# Mutating a minibinder against a bacterial phosphohydrolase

The target is a bacterial phosphohydrolase, or possibly one domain of it.

Target sequence: MEREKLFQELKKRVKEESIIKHMLAVEAIMRALAKKFNKDEGEQGVAGLLHDIDYDPTKDSPKLHSIVGAKILEKMGPDETIVQAIKSRNGAHGIPRRTLIKKALYAADPVSGLTTTGAIIKDKKFENVDKDFVLKRFQEKRFAKGVNRDQIDICKELELSLKEFVEIALSAMNEIHKELGL

Starting minibinder sequence: QPFEFERVHRRMSLEDFETFVRLVAEELGDEDIADDGYDIVRIAFEDADDDDDGELDEASVNILLYTIWFLLKNLSDSDDVDSVFNSVLRAVAQ

Predicted complex (target, then binder):
Amino acid sequence: MEREKLFQELKKRVKEESIIKHMLAVEAIMRALAKKFNKDEGEQGVAGLLHDIDYDPTKDSPKLHSIVGAKILEKMGPDETIVQAIKSRNGAHGIPRRTLIKKALYAADPVSGLTTTGAIIKDKKFENVDKDFVLKRFQEKRFAKGVNRDQIDICKELELSLKEFVEIALSAMNEIHKELGL
Amino acid sequence: QPFEFERVHRRMSLEDFETFVRLVAEELGDEDIADDGYDIVRIAFEDADDDDDGELDEASVNILLYTIWFLLKNLSDSDDVDSVFNSVLRAVAQ
Repeated sequence: MEREKLFQELKKRVKEESIIKHMLAVEAIMRALAKKFNKDEGEQGVAGLLHDIDYDPTKDSPKLHSIVGAKILEKMGPDETIVQAIKSRNGAHGIPRRTLIKKALYAADPVSGLTTTGAIIKDKKFENVDKDFVLKRFQEKRFAKGVNRDQIDICKELELSLKEFVEIALSAMNEIHKELGL
Repeated sequence: QPFEFERVHRRMSLEDFETFVRLVAEELGDEDIADDGYDIVRIAFEDADDDDDGELDEASVNILLYTIWFLLKNLSDSDDVDSVFNSVLRAVAQ
């Protein structure tokens, strides 16, 4: 199934614009990571694009989050690799994160939140957000308290320093800053 | 156009939910999607902290019902999911 068709199917199921923008940000980061590691950009991008397709019914049911989404995606067309990467985000499945796509998705989600929060503080001007600003905010526990720093640190299992990972995330999100409203 | 169903004002057990899922799937003519419904119901009941009676409270019941609707709506090819869901809910959630 082509990316644009999948995006239209996503918009039928997720109505909140901020959640769609979050998924676009994660898609961009996943594509950039795939490019860096010479992996399939489309496959990793789609995993990012669709990872929160079940947000609406599971936002208050964390044990079901990603499980409901994975079941829908099994019917919708994405390959098993994509479905397994999305399922592995929730520990209830018992799926270890041993592949690049699984680790990348697990880390890309929270790093997109950290960088988005940084952009909001910089008056929604993403051009004013650089890696040093984000790295300083990463160290400050009161900044973006909902962002799981340990989850971001999984980038080290991809042999990326935190600095390198933040640079990749910022670059990827900046390329689509208009779609993000930043 | 959010889907709405009449709020259930009682607790429901795992067996109640599995019966509900089975009857909805039967009425839709698609028993294969029942297994996916059973899976999410069983996961929801694995969060059985100190709950020895095997029932979800009213708030959790209605959250899980909406999640079941969302799942079945996406898995079924039928145009009748909303009406079947509501009809079966009225029959079993007394």

All structures and binding outcomes here are computed predictions, and none has been tested by experiment.

## 1. T to I at position 67

When T to I at position 67 is compared with the starting design, predicted binding favors the variant. In the binder's third helix, T67 lies against the target's loop residue P57 and forms a hydrogen bond with its backbone. Isoleucine gives up that bond, but keeps the proline contact and reaches the target's L64. The binder's F70 also comes to rest against the target's V68.

Both side chains branch at the beta carbon, but isoleucine is larger and wholly nonpolar. The likely lesson is that covering this hydrophobic patch is worth more than the hydrogen bond. The variant becomes the parent, the best design so far and the basis for further mutation.

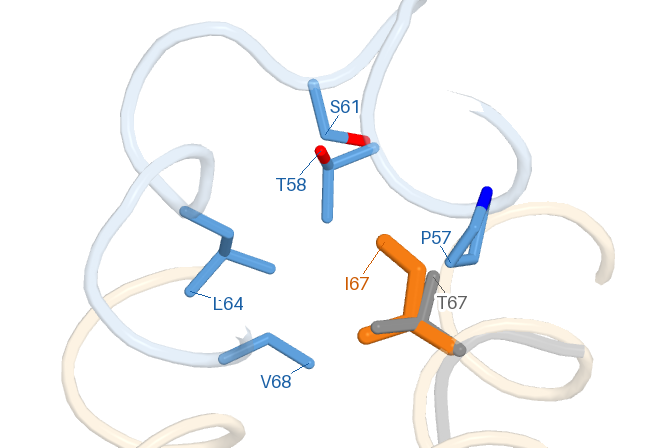
T to I at binder position 67, near target P57, L64 and V68, with the old side chain in gray, the new one in orange and target residues in blue. Throughout, dashed lines are the polar contacts of just the one model drawn; the discussion ignores those that don't recur across predictions.

## 2. D to P at position 39, I to M at position 63 and L to Y at position 64

Together, D to P at position 39, I to M at position 63 and L to Y at position 64 give a much worse predicted binder. The variant has no reliable bound arrangement, so only the parent's contacts can be read. There, D39 in the binder's second helix forms a salt bridge with the target's K71. In the third helix, I63 grazes the target's S61, and the binder's L64 grazes the target's own L64.

Proline removes the charge and lacks the amide hydrogen that a helix needs, which makes it a plausible cause. The bulky tyrosine could also crowd its surroundings, and the effects cannot be separated. The parent is kept.

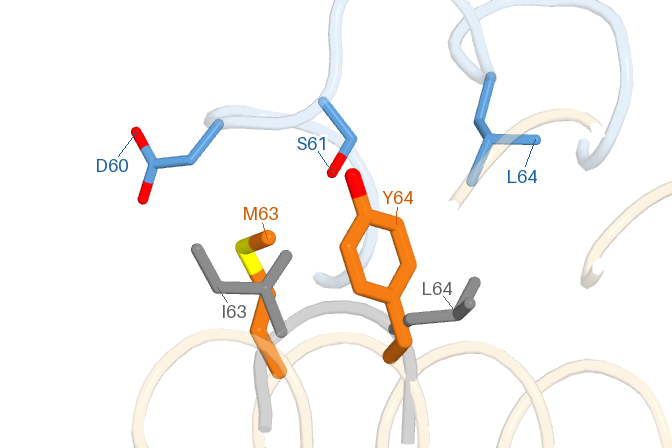
L to Y at binder position 64 and I to M at position 63, near target D60, S61 and L64.

## 3. A to G at position 44 and D to E at position 47

Introduced into the parent, A to G at position 44 and D to E at position 47 boost predicted binding. Both lie in the second helix. Position 44 only brushes the target's L64, whether as alanine or glycine. D47 forms a salt bridge with the target's K63, whereas E47 lies along the loop at S61, P62 and K63 and takes a hydrogen bond from the K63 backbone. Nearby, the binder's I43 exchanges contact with the target's I67 for contact with H93.

Glutamate's extra methylene probably lets the carboxylate settle against the loop backbone, although a contribution from the glycine cannot be excluded. Both mutations are carried forward.

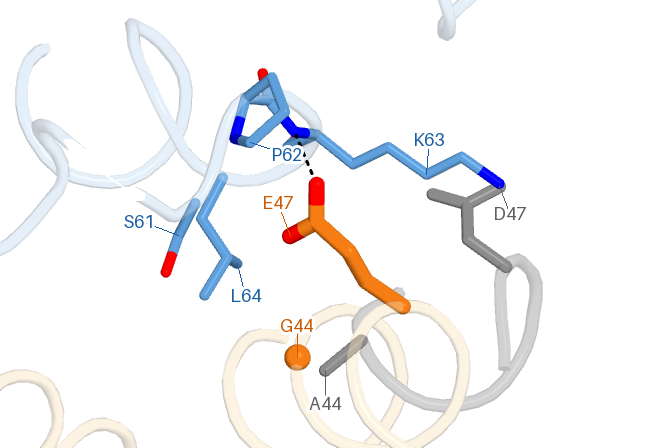
D to E at binder position 47 and A to G at position 44, beside target S61, P62, K63 and L64.

## 4. F to L at position 20, D to E at position 39 and D to N at position 80

Following F to L at position 20, D to E at position 39 and D to N at position 80, modelled binding is enhanced. Position 20, in the first helix, and position 80, in a loop, make no lasting contact with the target before or after. E39 preserves the packing and salt bridge that D39 makes with the target's K71, while the binder's I43 loses touch with H93.

The contacts do not explain the gain. Glutamate has a longer reach and suits a helix better than aspartate, but the other mutations may act through the binder's fold. All three enter the parent.

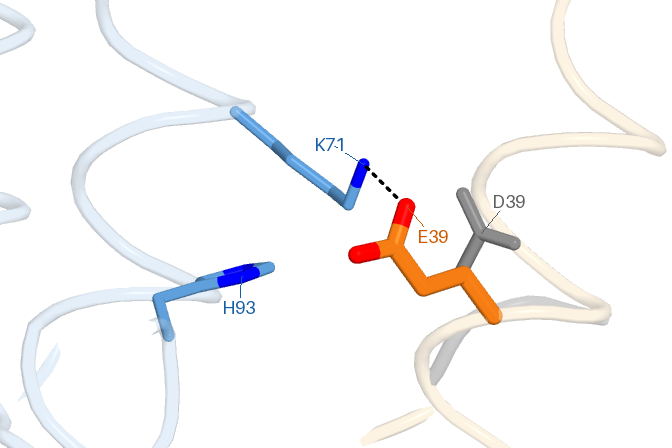
D to E at binder position 39, with target K71 and H93.

## 5. L to D at position 71

The predicted consequence of L to D at position 71 is greatly weakened binding. The parent's L71, in the third helix, rests against the target's K71. With aspartate there, the binder cannot be placed on the target with confidence.

An acid beside a lysine may look attractive, but lysine carries its charge at the end of a hydrocarbon stem. Leucine probably packs against that stem, and a short, charged side chain would both lose the packing and be costly to bury. The parent retains L71.

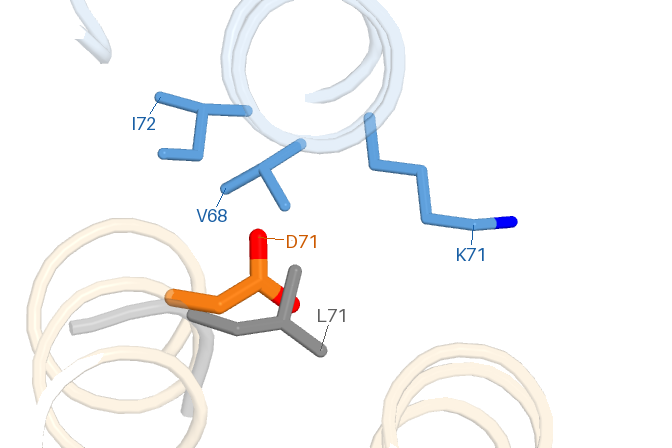
L to D at binder position 71, with the variant laid onto the parent's pose beside target V68, K71 and I72.

## 6. K to A at position 73

Against the parent, K to A at position 73 is essentially a tie in predicted binding. Although this position belongs to the third helix, neither lysine nor alanine engages the target steadily. The long, charged side chain appears dispensable for recognition, and the parent stays as it is.

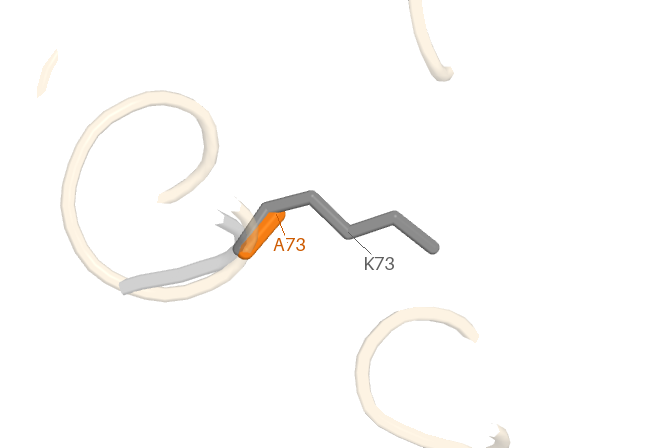
K to A at binder position 73, with no target residue close enough to be drawn.

## 7. I to Q at position 63

I to Q at position 63 yields a better predicted binder. Like isoleucine, glutamine makes only glancing contact with the target's S61, so no new interaction accounts for the gain. A polar side chain may be better suited to this edge of the interface, beside a serine and probably open to water. The variant becomes the parent.

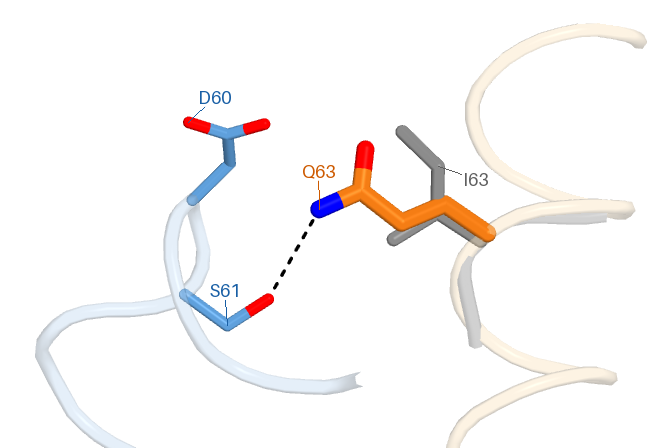
I to Q at binder position 63, near target D60 and S61.

## 8. D to A at position 36, F to V at position 70 and L to F at position 71

Swapped into the parent, D to A at position 36, F to V at position 70 and L to F at position 71 severely impair predicted binding. No dependable complex emerges. In the parent, D36 in the second helix forms a salt bridge with the target's K71, and the binder's L71 packs against the same lysine. F70, in the third helix, spreads across the target's R13, D54, P57, V68 and I72.

Alanine cannot form the salt bridge, valine is probably too small to fill the ring's place, and phenylalanine may fit poorly where leucine sits. Any of these could contribute to the loss, and none is kept.

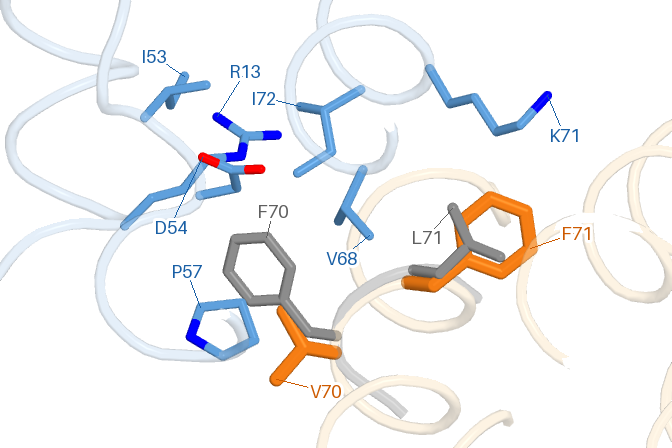
F to V at binder position 70 and L to F at position 71, with target R13, D54, P57, V68, K71 and I72.

## 9. F to H at position 45 and A to F at position 48

After F to H at position 45 and A to F at position 48, computed binding is about the same. Both sit in the second helix, and position 45 stays out of steady contact with the target. The ring of F48 skims the target's D60 and S61, which alanine does not reach, and the binder's E47 gains a hydrogen bond to S61. These peripheral contacts seem to add little, and the parent is unchanged.

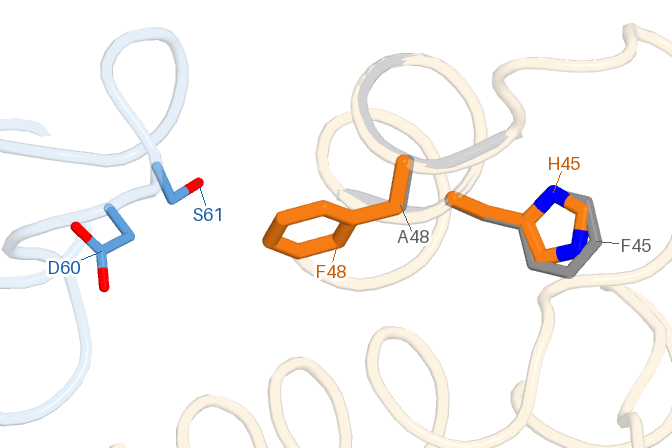
A to F at binder position 48 and F to H at position 45, with target D60 and S61.

## 10. I to V at position 40

The expected result of I to V at position 40 is preserved binding. From the second helix, both side chains pack against the target's L64, V68 and K71. Valine is a methylene smaller but keeps the branched, nonpolar shape, which is apparently enough for this patch. With no clear gain, the parent keeps I40.

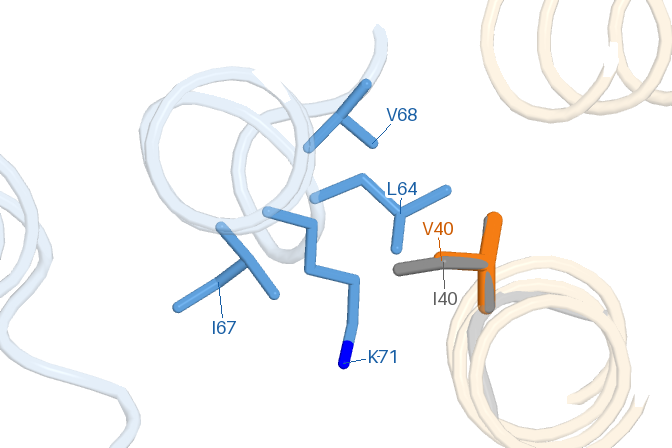
I to V at binder position 40, against target L64, V68 and K71.

## 11. D to E at position 30

D to E at position 30 leaves variant and parent roughly level in predicted binding. The residue sits in a binder loop, and neither acid makes sustained contact with the target. Extra reach presumably offers nothing without a partner, and the mutation is not adopted.

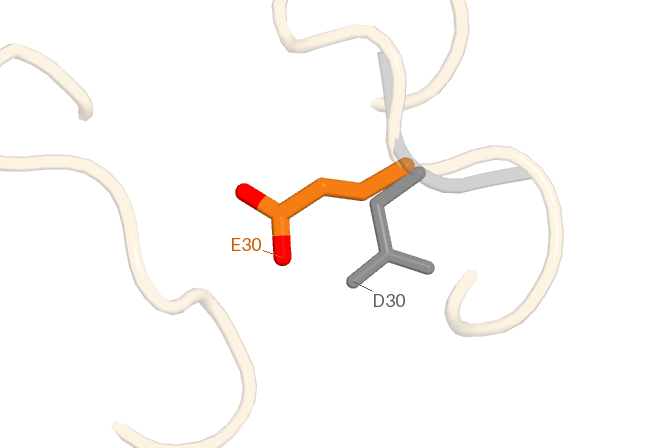
D to E at binder position 30, with no target residue near enough to show.

## 12. E to D at position 39 and E to D at position 47

E to D at position 39 and E to D at position 47 make a worse predicted binder. D39 retains the salt bridge with the target's K71 but no longer packs against it. D47 still contacts the target's K63 and hydrogen bonds to its backbone, but loses S61 and P62.

Charge is conserved, so the loss probably reflects shorter side chains that cover less of the target. This agrees with variants 3 and 4, although neither position is tested alone. Both glutamates remain in the parent.

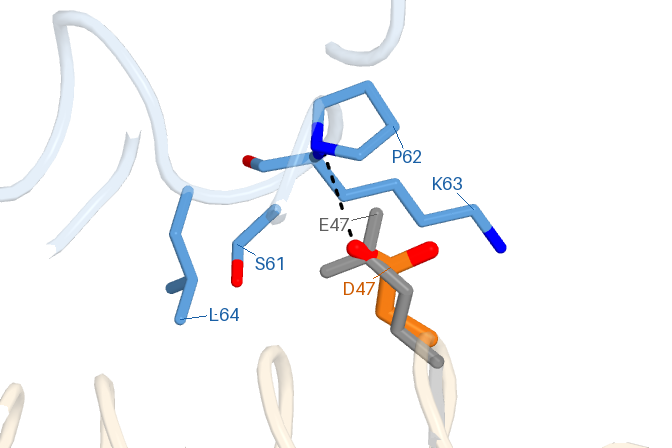
E to D at binder position 47, beside target S61, P62, K63 and L64.

## 13. I to L at position 67 and L to K at position 71

Placed in the parent, I to L at position 67 and L to K at position 71 sharply impair modelled binding. The variant finds no convincing position on the target. In the parent, the binder's I67 covers the target's P57 and L64, and its L71 meets the target's K71.

Lysine at binder position 71 would bring like charges together. Since aspartate there is also strongly disfavored, the site probably needs a nonpolar side chain. Leucine's different branching at position 67 may contribute as well. Neither mutation is retained.

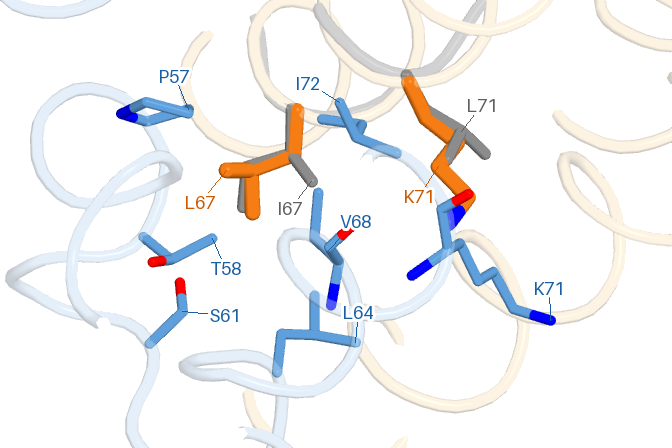
I to L at binder position 67 and L to K at position 71, with the variant laid onto the parent's pose near target P57, L64, V68 and K71.

## 14. D to E at position 32

Following D to E at position 32, predicted binding is essentially unaltered. This residue lies in the second helix but has no steady partner on the target in either form. Unlike the acids farther along the helix, it seems to play little part in recognition. The parent stands.

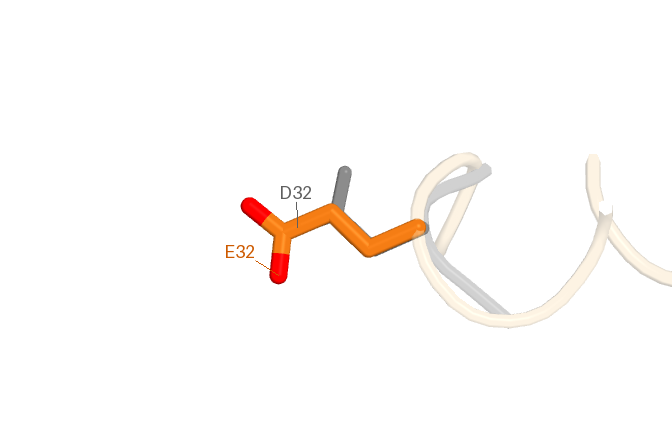
D to E at binder position 32, with no target residue within drawing range.

## 15. F to E at position 3 and A to F at position 48

The computed outcome of F to E at position 3 and A to F at position 48 is largely unchanged binding. Position 3, in a loop near the binder's N terminus, has no stable target contact with either side chain. F48 lightly touches the target's D60, S61 and L64. As in variant 9, a ring at the rim brings no evident benefit, and the parent is kept.

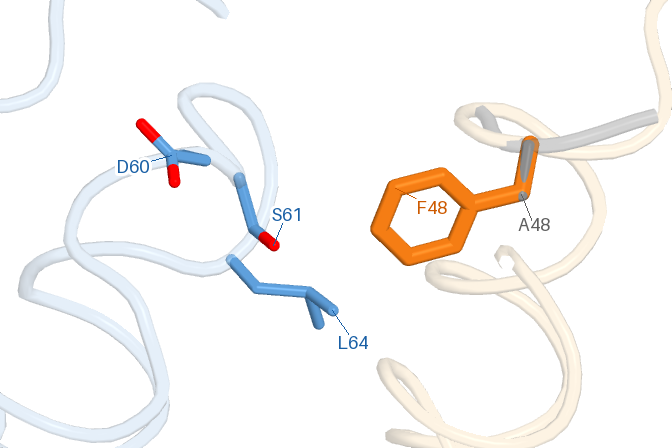
A to F at binder position 48, near target D60, S61 and L64.

## What the target wants from a binder

The best design is variant 7, whose predicted binding is far better than that of the starting design and whose interface is modelled with confidence. It carries L20, E39, G44, E47, Q63, I67 and N80.

Final sequence: QPFEFERVHRRMSLEDFETLVRLVAEELGDEDIADDGYEIVRIGFEEADDDDDGELDEASVNQLLYIIWFLLKNLSDSDNVDSVFNSVLRAVAQ

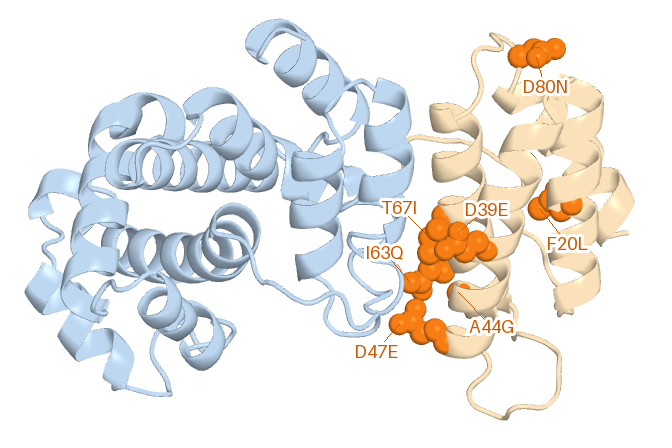
The final complex, with the target in pale blue, the binder in pale orange and side chains that differ from the start as orange spheres.

The predictions favor a nonpolar center presented by the binder's second and third helices. Isoleucine is preferred to threonine at position 67, against the target's P57 and L64, while either isoleucine or valine serves at position 40, against L64, V68 and K71. The binder's F70 spans the surface from P57 to I72, and its L71 rests on the target's K71. The binder's I43 adds packing against K63, L64 and H93, and Y66 against D56 and P57, though neither is varied.

Around this center, the models favor acidic and polar side chains. The binder's D36 and E39 pair with the target's K71, and E47 follows the loop from S61 to K63. Glutamate is preferred to aspartate at positions 39 and 47 taken together, and glutamine to isoleucine at position 63. At the far end of the third helix, the binder's N74 hydrogen bonds to R13, while its L75 backbone and loop residue D77 engage the target's K75. These last contacts are also untested by mutation.

Above all, the predictions argue against a charge at binder position 71. Proline at position 39, alanine at 36 and valine at 70 also warrant caution, although each appears only alongside other mutations. Little predicted gain comes from a ring at position 48 or from the substitutions tried at positions 3, 30, 32, 45 and 73, which make no steady contact with the target.